# Design review: a minibinder against a cupin domain-containing protein

The binder covers a surface of strands and loops on a cupin domain-containing protein from Gammaproteobacteria, where hydrophobic side chains lie beside arginines and lysines. All structures and binding effects here are computed, not measured.

Target sequence: MQLPGFLVTKMRSYADQVCRGVPAKIIGTDYLTRWYVIPRNRLFNVYLHHVVGNDPDENLHDHPWLFNISVVLRGEIFEEMTARSRILRSGSFTSRLGRSPHRLLLRSDDSLTLFITGPKVRRWGFYTDKGWVDSKDYLHPEGDGRGVREDFKTSTNS

The starting binder, with 69 residues and four helices: MTRRERVAQLARQLLGDDDYDDYDANEGPDDPDYPPFPSNASPLDAALAASSDRLLDVYIAFLEFQAAQ

Predicted starting complex, target first:
């Protein structure tokens, strides 16, 4: 799905202003910076992501929200899913159920994306060769949110 | 059928009947920006109870779009 070019240009201009502010969260090393476009709440959220690296795990993951929407404002992203993949470019938008497995690979130097979520309604996790694993069991609880427990370091260590 | 009932029906159909803890490993279990839900309510039920009819219509539209995929 594609947004009209004039709307993308306006949204990107606004997003560039937001990125000059203090980030709400930095996730991982050389990966993802997040700003809250609106105050976080239990009904829906709007995040702005500056992406400078791939999702670090080769295992697909899902999300805790009822649904989520990605809008690419700048750059190019390869989205890997269970049975298919797609390219998201400036103006592309896509929606997913929380349970939909995916991972994102950066195809440009960086990307700027708007990420919109519904309410939290489920636990989220990773799809491994041993099945679905809850994020609290997959990720190191004291890391930067991207530290992977040793038992699940498959593709980078095997 | 009420809007809340419709959202709950679609969520069960698309995601299953699992109950959820209000937990996000990236945000931590005691996120200061998220007020805690009551211990006897599911996160979905609490969110639906707090949602206006217009917001519930938005949830329904997204869920129906996903169901048609």
């Amino acid at each position: 799905m594609q947004l009209p070019g004039f709307l993308v240009t306006k949204m990107r201009s606004y997003a560039d202003q937001v990125c000059r502010g203090v980030p709400a969260k930095i996730i991982g090393t050389d990966y993802l910076t997040r700003w809250y476009v609106i105050p976080r709440n239990r009904l829906f959220n709007v995040y702005l992501h500056h992406v400078v690296g791939n999702d670090p795990d080769e295992n697909l993951h899902d999300h805790p929200w009822l649904f989520n929407i990605s809008v690419v404002l700048r750059g190019e992203i390869f989205e890997e899913m269970t049975a298919r993949s797609r390219i998201l470019r400036s103006g592309s938008f896509t929606s997913r159920l929380g349970r939909s497995p995916h991972r994102l690979l950066l195809r440009s130097d960086d990307s700027l994306t708007l990420f919109i979520t519904g309410p939290k309604v489920r636990r989220w996790g990773f799809y491994t060769d041993k099945g679905w694993v809850d994020s609290k069991d997959y990720l190191h609880p004291e890391g930067d949110g991207r530290g992977v427990r040793e038992d699940f370091k498959t593709s980078t260590n095997s | 059928m009420t809007r809340r009932e419709r959202v709950a029906q679609l969520a069960r159909q698309l995601l299953g009947d699992d109950d959820y803890d209000d937990y996000d490993a990236n945000e931590g279990p005691d996120d200061p920006d998220y007020p805690p839900f009551p211990s006897n309510a599911s996160p979905l039920d609490a969110a639906l109870a707090a949602s206006s009819d217009r917001l519930l219509d938005v949830y329904i539209a997204f869920l129906e779009f996903q169901a048609a995929q």

Each candidate makes one or more swaps in the baseline, the best binder so far. Target residues are always marked as such.

## 1. p.Tyr20Trp/p.Asp24Tyr/p.Ala50Leu

In helix 2, Tyr20 rests on target Val121 and Asp24 on target Lys120, while Ala50 in helix 3 grazes target Leu43. The candidate is classed as affinity-neutral in prediction, so the baseline stays.

Trp20 keeps its partner, Tyr24 holds none and Leu50 meets target Arg42. Gains and losses may cancel.

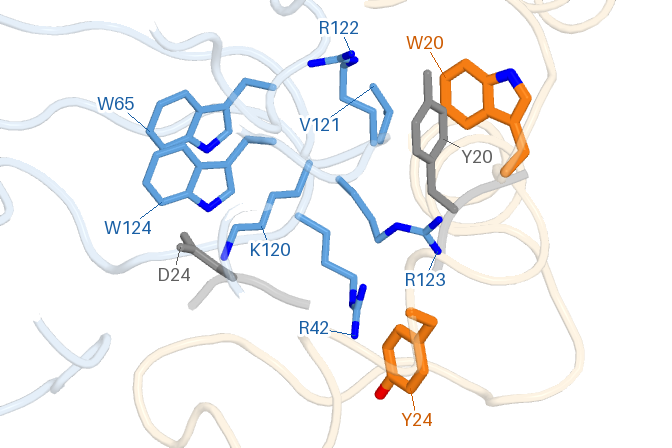
p.Tyr20Trp/p.Asp24Tyr near target Lys120 and Val121, with old side chains gray, new ones orange and target residues blue. Throughout, dashed lines are the polar contacts of just the one model drawn; the text goes by what most predictions agree on, which may be fewer bonds.

## 2. p.Asp19His/p.Glu27Phe/p.Pro36Asp/p.Phe62Leu

Asp19 in helix 2 has no steady partner. In the following long loop, Glu27 forms salt bridges with target Lys25, Arg34 and Arg40, and Pro36 brushes target Arg42. Phe62 in helix 4 lies against target Phe67 and Ile69. Following these swaps, the binder is predicted to bind more tightly, and all four are kept.

The pose shifts. Phe27 leans on target Lys120, which also pairs with binder Asp31, and Leu62 retains both hydrophobic partners. His19 and Asp36 make only glancing contact. No single swap can be credited.

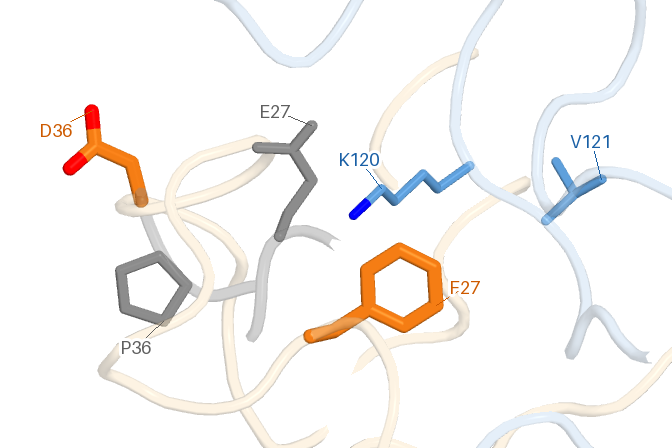
p.Glu27Phe/p.Pro36Asp near target Lys120 and Val121, with the old binder laid onto the new pose.

## 3. p.Phe37Val

Loop residue Phe37 has no stable target contact in this baseline. For this variant, predicted affinity stays level, and the swap is not adopted.

Val37 is equally unengaged, which probably explains the indifference.

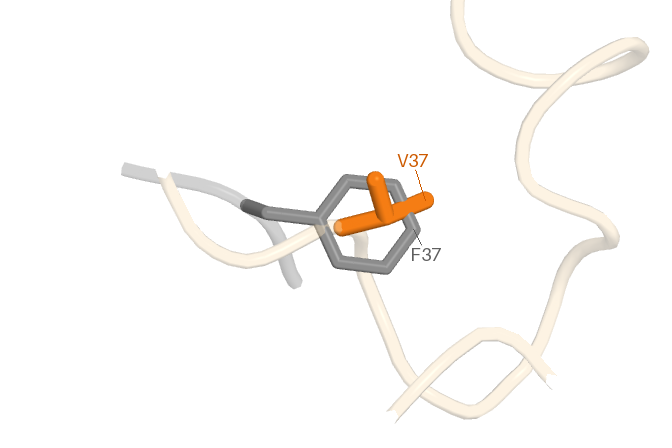
p.Phe37Val, with no target residue close enough to draw.

## 4. p.Ala47Leu

Ala47 in helix 3 sits against target Pro119. With leucine there, modelled affinity falls sharply, and alanine stays.

The candidate cannot be placed reliably on the target. Plausibly, a space that fits a methyl group cannot take a bulky branched chain.

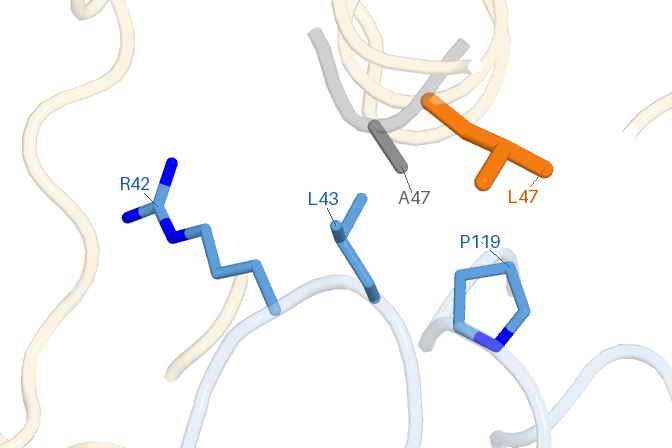
p.Ala47Leu beside target Arg42, Leu43 and Pro119.

## 5. p.His19Glu

His19 in helix 2 skims target Val121 and Arg122. The swap is expected to make a looser binder and is dropped.

Glu19 lies against target Arg122, and binder Asp33 gains a salt bridge to target Arg34. These added contacts do not explain the loss.

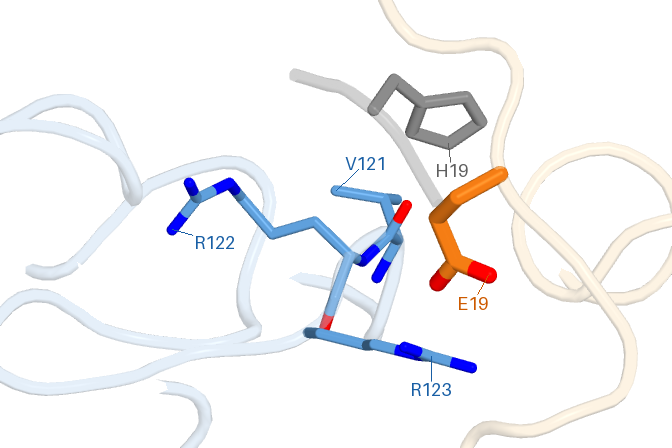
p.His19Glu near target Val121, Arg122 and Arg123, with the old binder laid onto the new pose.

## 6. p.Ala11Leu/p.Ala47Leu

Ala11 in helix 1 just reaches target Leu66, and Ala47 in helix 3 abuts target Pro119. The computed classification is strongly affinity-reducing, leaving the baseline unchanged.

Again no dependable pose emerges. Leu47 does this alone, so it is the likely cause.

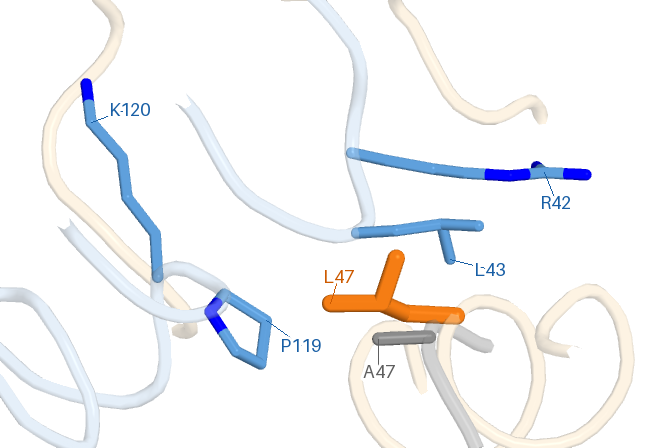
p.Ala47Leu near target Leu43 and Pro119, with the variant laid onto the earlier pose.

## 7. p.Ala11Leu/p.Pro29Ala/p.Leu55Phe

Ala11 grazes target Leu66, loop residue Pro29 has no steady partner, and Leu55 in helix 4 contacts target Leu43 and Phe44. Following these swaps, tighter binding is predicted, and the candidate becomes the baseline.

Phe55 keeps both partners and adds target Asn41, while Leu11 remains marginal. As the pose shifts, binder Leu14 moves from target Leu97 to target Leu66, and binder Leu15 and Tyr23 reach target Val121. The broader ring may cover the hydrophobic loop better, though its effect is not isolated.

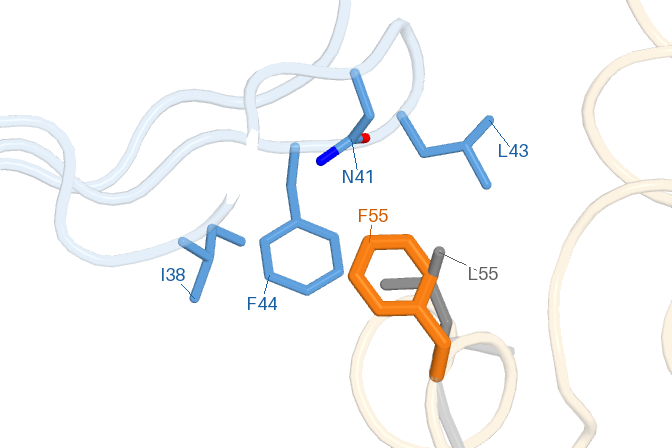
p.Leu55Phe near target Asn41, Leu43 and Phe44, with the old binder laid onto the new pose.

## 8. p.Phe65Ile

Phe65 in helix 4 spans target strand residues Ile69, Phe93 and Ser95. For this variant, computed affinity falls, so phenylalanine stays.

Ile65 only brushes target Ser95. The shorter side chain apparently cannot reach across the patch, despite being hydrophobic.

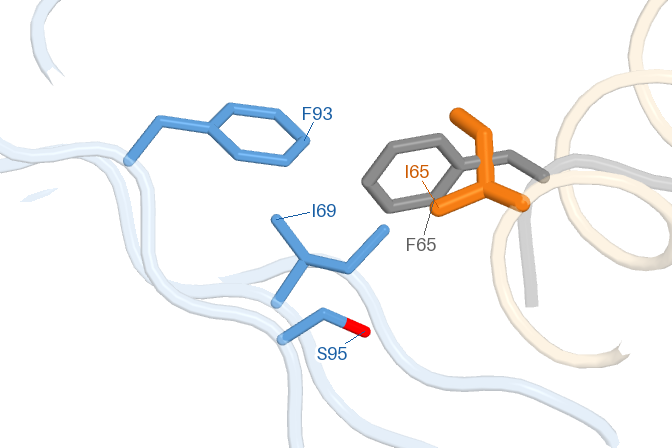
p.Phe65Ile beside target Ile69, Phe93 and Ser95.

## 9. p.Leu15Tyr/p.Ser51Met

Leu15 in helix 1 nestles against target Leu66 and Val121. Ser51, in the loop before helix 4, lightly touches target Leu43. With these swaps, predicted affinity falls steeply, and both are discarded.

In a shifted pose, Tyr15 meets target Phe67 and hydrogen-bonds to target Ser95, while Met51 contacts target Ile38 and Phe44. Binder Leu14 loses target Leu66. Tyrosine may be too large for the leucine's site, but either swap could be responsible.

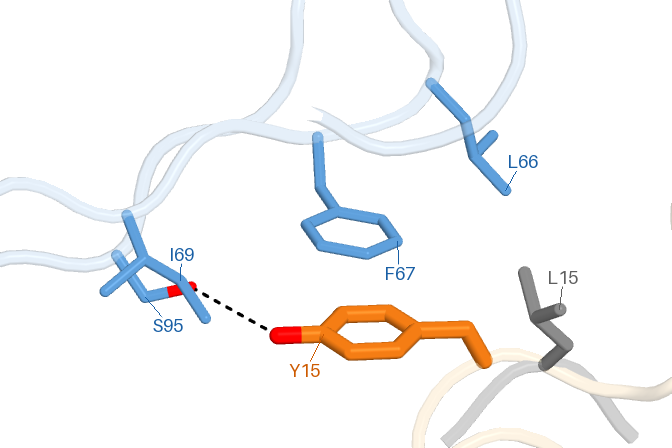
p.Leu15Tyr near target Leu66, Phe67 and Ser95, with the old binder laid onto the new pose.

## 10. p.Ser51Arg

Loop residue Ser51 makes only slight contact with target Leu43. Arginine is expected to make a tighter binder and is carried forward.

Arg51 skims target Asn41 and Leu43, and binder Tyr23 gains target Pro119. With so little direct contact, the benefit may be indirect.

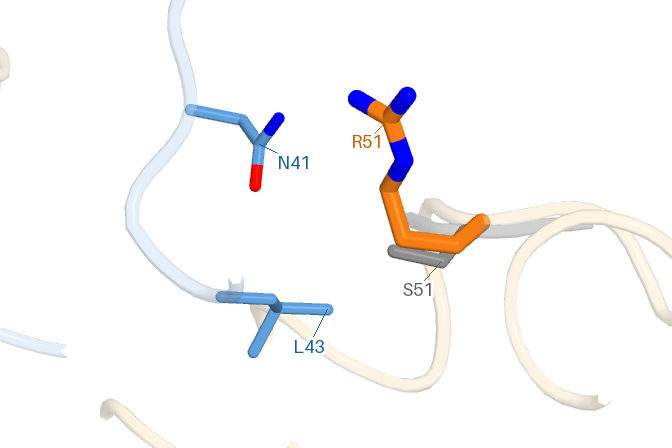
p.Ser51Arg beside target Asn41 and Leu43.

## 11. p.Leu15Val/p.Leu44Thr

Leu15 bridges target Leu66 and Val121, and Leu44 in helix 3 grazes target Leu43. The pair is classed as affinity-reducing in prediction and is set aside.

Val15 holds only target Leu66, Thr44 has no steady partner, and binder Asp33 loses its salt bridge to target Arg40. Valine's shorter reach may contribute, despite new packing elsewhere.

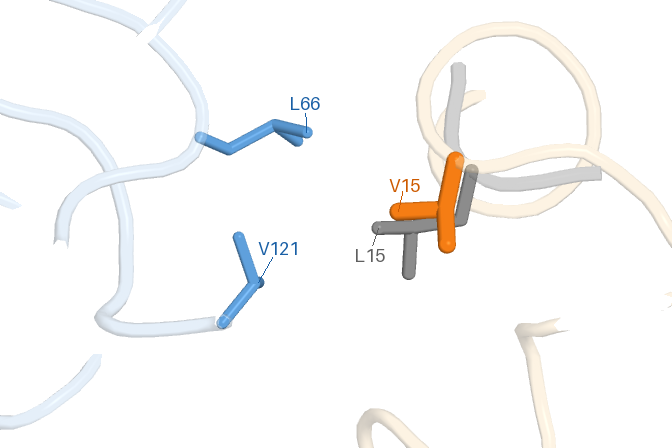
p.Leu15Val beside target Leu66 and Val121.

## 12. p.Asp31Tyr/p.Asp33Trp

Both loop aspartates form salt bridges with target Lys120, and Asp33 also pairs with target Arg40. Following these swaps, the binder is predicted to bind about as tightly as the baseline, which stands.

Tyr31 lies on target Arg42 and Trp33 finds no stable partner. Binder Tyr59 gains a hydrogen bond to the backbone of target Leu43, and binder Leu63 meets target Phe67. These gains may offset the lost salt bridges, which often add little when exposed to water.

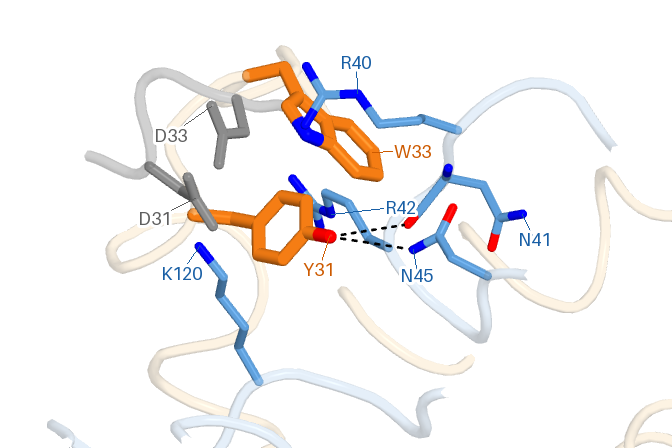
p.Asp31Tyr/p.Asp33Trp near target Arg40, Arg42 and Lys120.

## 13. p.Asp31Tyr/p.Asp33Glu/p.Tyr59Trp

Asp31 and Asp33 hold those same salt bridges, while Tyr59 in helix 4 covers target Leu43 and Phe44. For this variant, modelled affinity falls far below the baseline, which is retained.

Tyr31 contacts target Arg42 and Lys120, Glu33 pairs only with target Arg40, and Trp59 adds target Pro119 and a hydrogen bond to the target backbone. Binder Tyr34 loses its backbone hydrogen bond to target Arg42. Tryptophan's bulk is a suspect, but the contacts hardly explain so large a drop.

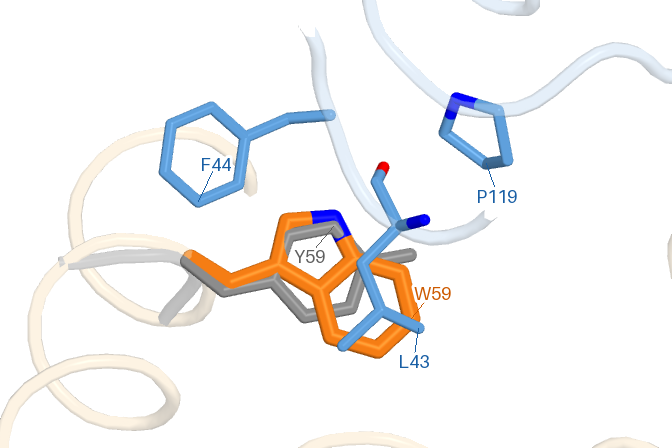
p.Tyr59Trp beside target Leu43, Phe44 and Pro119.

## 14. p.Asp31Met/p.Tyr34Asn/p.Arg51Ile

Among these loop residues, Asp31 pairs with target Lys120 and Arg51 skims target Asn41 and Leu43. Tyr34 lies among target Arg40, Asn41, Arg42 and Lys120, hydrogen-bonding to target Arg42 and Asn45. With these swaps, computed affinity falls, and none is kept.

Asn34 has no lasting contact, Met31 brushes target Arg42 and Ile51 rests on target Leu43. Losing the ring, which suits the long stems of basic side chains, is a plausible cause.

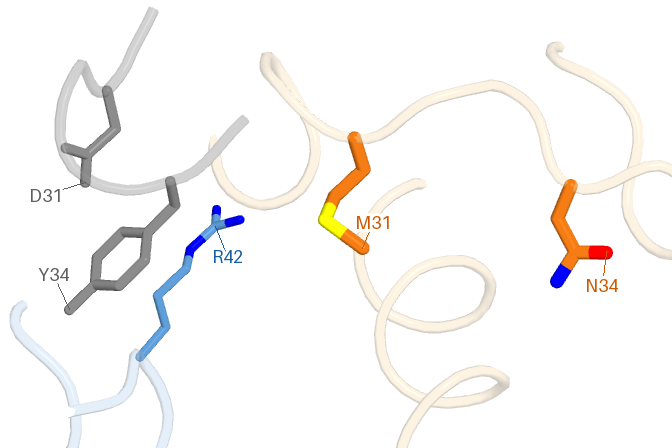
p.Asp31Met/p.Tyr34Asn near target Arg42, with the old binder laid onto the new pose.

## 15. p.Tyr59Phe

Tyr59 in helix 4 sits on target Leu43 and Phe44. Removing its hydroxyl is predicted to make a looser binder, so tyrosine stays.

Phe59 keeps both partners and adds target Pro119, but the pose shifts and binder Tyr34 loses its backbone hydrogen bond to target Arg42. The hydroxyl, which bonds to the target backbone in some other models, may help position the binder.

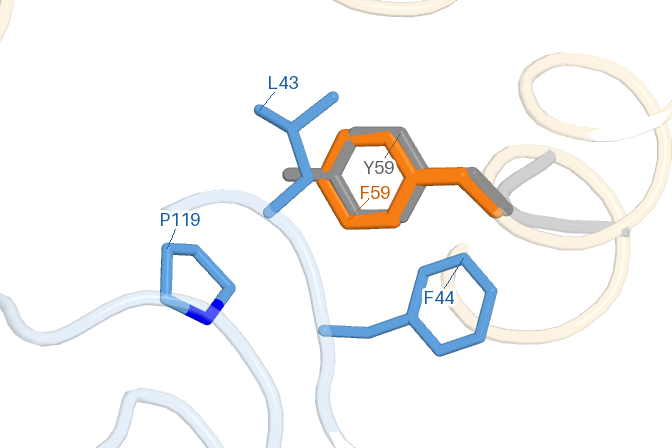
p.Tyr59Phe beside target Leu43, Phe44 and Pro119.

## 16. p.Phe37Val/p.Ser42Thr

In the long loop, Phe37 now leans on target Arg42, while Ser42 has no steady partner. The predicted classification is affinity-enhancing, and both swaps join the baseline.

Val37 meets target Arg40 and Thr42 stays unengaged. Binder Asp36 takes over from Asp33 in pairing with target Arg40, and binder Ala29 replaces Tyr34 and Pro35 in backbone bonding to target Arg42. This rearrangement may underlie the gain. Since Val37 alone is neutral in candidate 3, Thr42 or the changed baseline probably matters.

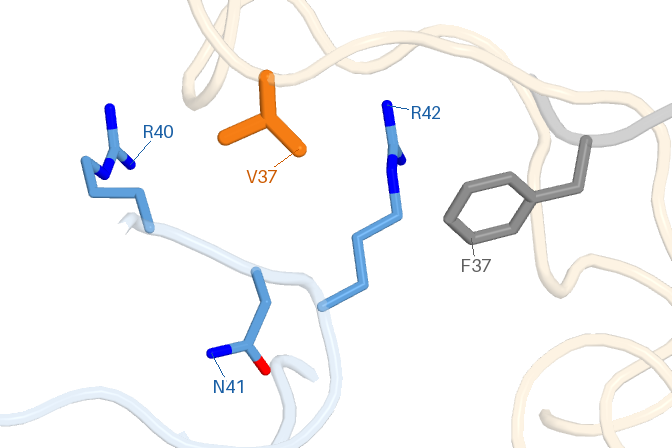
p.Phe37Val near target Arg40, Asn41 and Arg42, with the old binder laid onto the new pose.

## 17. p.Asp36Trp/p.Leu62Phe/p.Phe65Lys/p.Gln69Lys

Loop residue Asp36 pairs with target Arg40. In helix 4, Leu62 contacts target Phe44, Phe67 and Ile116, and Phe65 covers target Met1, Ile69, Phe93 and Ser95. Terminal Gln69 grazes target Met1 and Ser95. Following these swaps, far weaker binding is predicted, and the baseline holds.

The binder adopts a different pose, with Phe62 against target Cys19, Trp35, His50 and Leu112. Lys69 pairs with target Asp16 but lies near the like charge of target Arg74. Trp36 and Lys65 lack stable partners. Putting lysine over a hydrophobic patch plausibly helps dislodge the binder.

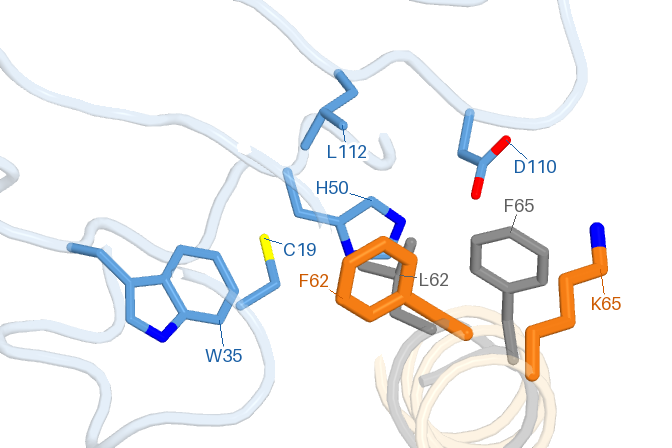
p.Leu62Phe/p.Phe65Lys near target Cys19, Trp35, His50 and Leu112, with the old binder laid onto the new pose.

## 18. p.Ala8Val/p.Pro35Asp

Neither Ala8 in helix 1 nor Pro35 in the long loop steadily touches the target. For this variant, predicted affinity rises, and both swaps are kept.

The new residues are also unengaged, so contacts do not explain the gain. Altered loop flexibility or longer-range attraction to the basic surface might contribute.

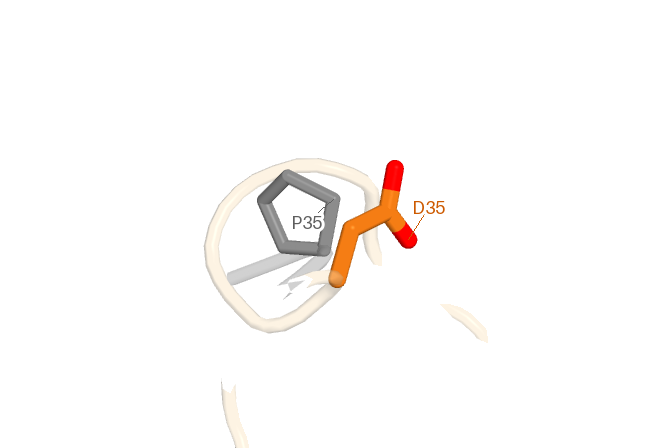
p.Pro35Asp, with no target residue close enough to draw.

## The final design

Candidate 18 is the best overall and is predicted to bind far better than the start. It accumulates the swaps of candidates 2, 7, 10, 16 and 18.

Final sequence: MTRRERVVQLLRQLLGDDHYDDYDANFGADDPDYDDVPSNATPLDAALAARSDRFLDVYIALLEFQAAQ

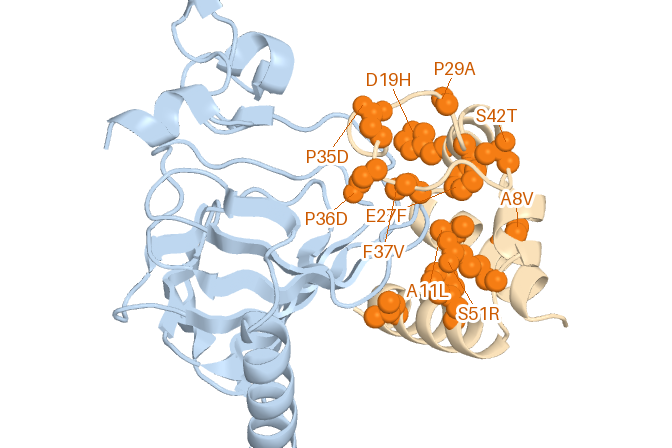
The final complex, with the target pale blue, the binder pale orange and side chains that differ from the start as orange spheres.

## What this target wants

The predictions favor a hydrophobic face on helix 4: Phe55 and Tyr59 over target Leu43 and Phe44, Leu62 against target Phe67 and Ile116, and Phe65 across target Ile69 and Phe93. Single swaps support tyrosine at binder position 59 and a ring at 65. Binder Leu14, Leu15 and Tyr23 extend the cover to target Leu66, Pro119 and Val121.

Against target Arg40, Arg42 and Lys120, they favor a loop combining aromatics (Phe27, Tyr34) with acids (Asp31, Asp36), although some salt bridges appear replaceable. Arginine is preferred to serine at binder position 51.

The clearest thing to avoid is bulk at binder position 47. Candidates that replace binder Leu15, shrink Tyr34, enlarge Tyr59 or put a charge in place of Phe65 also fare worse in prediction, though each carries other swaps too.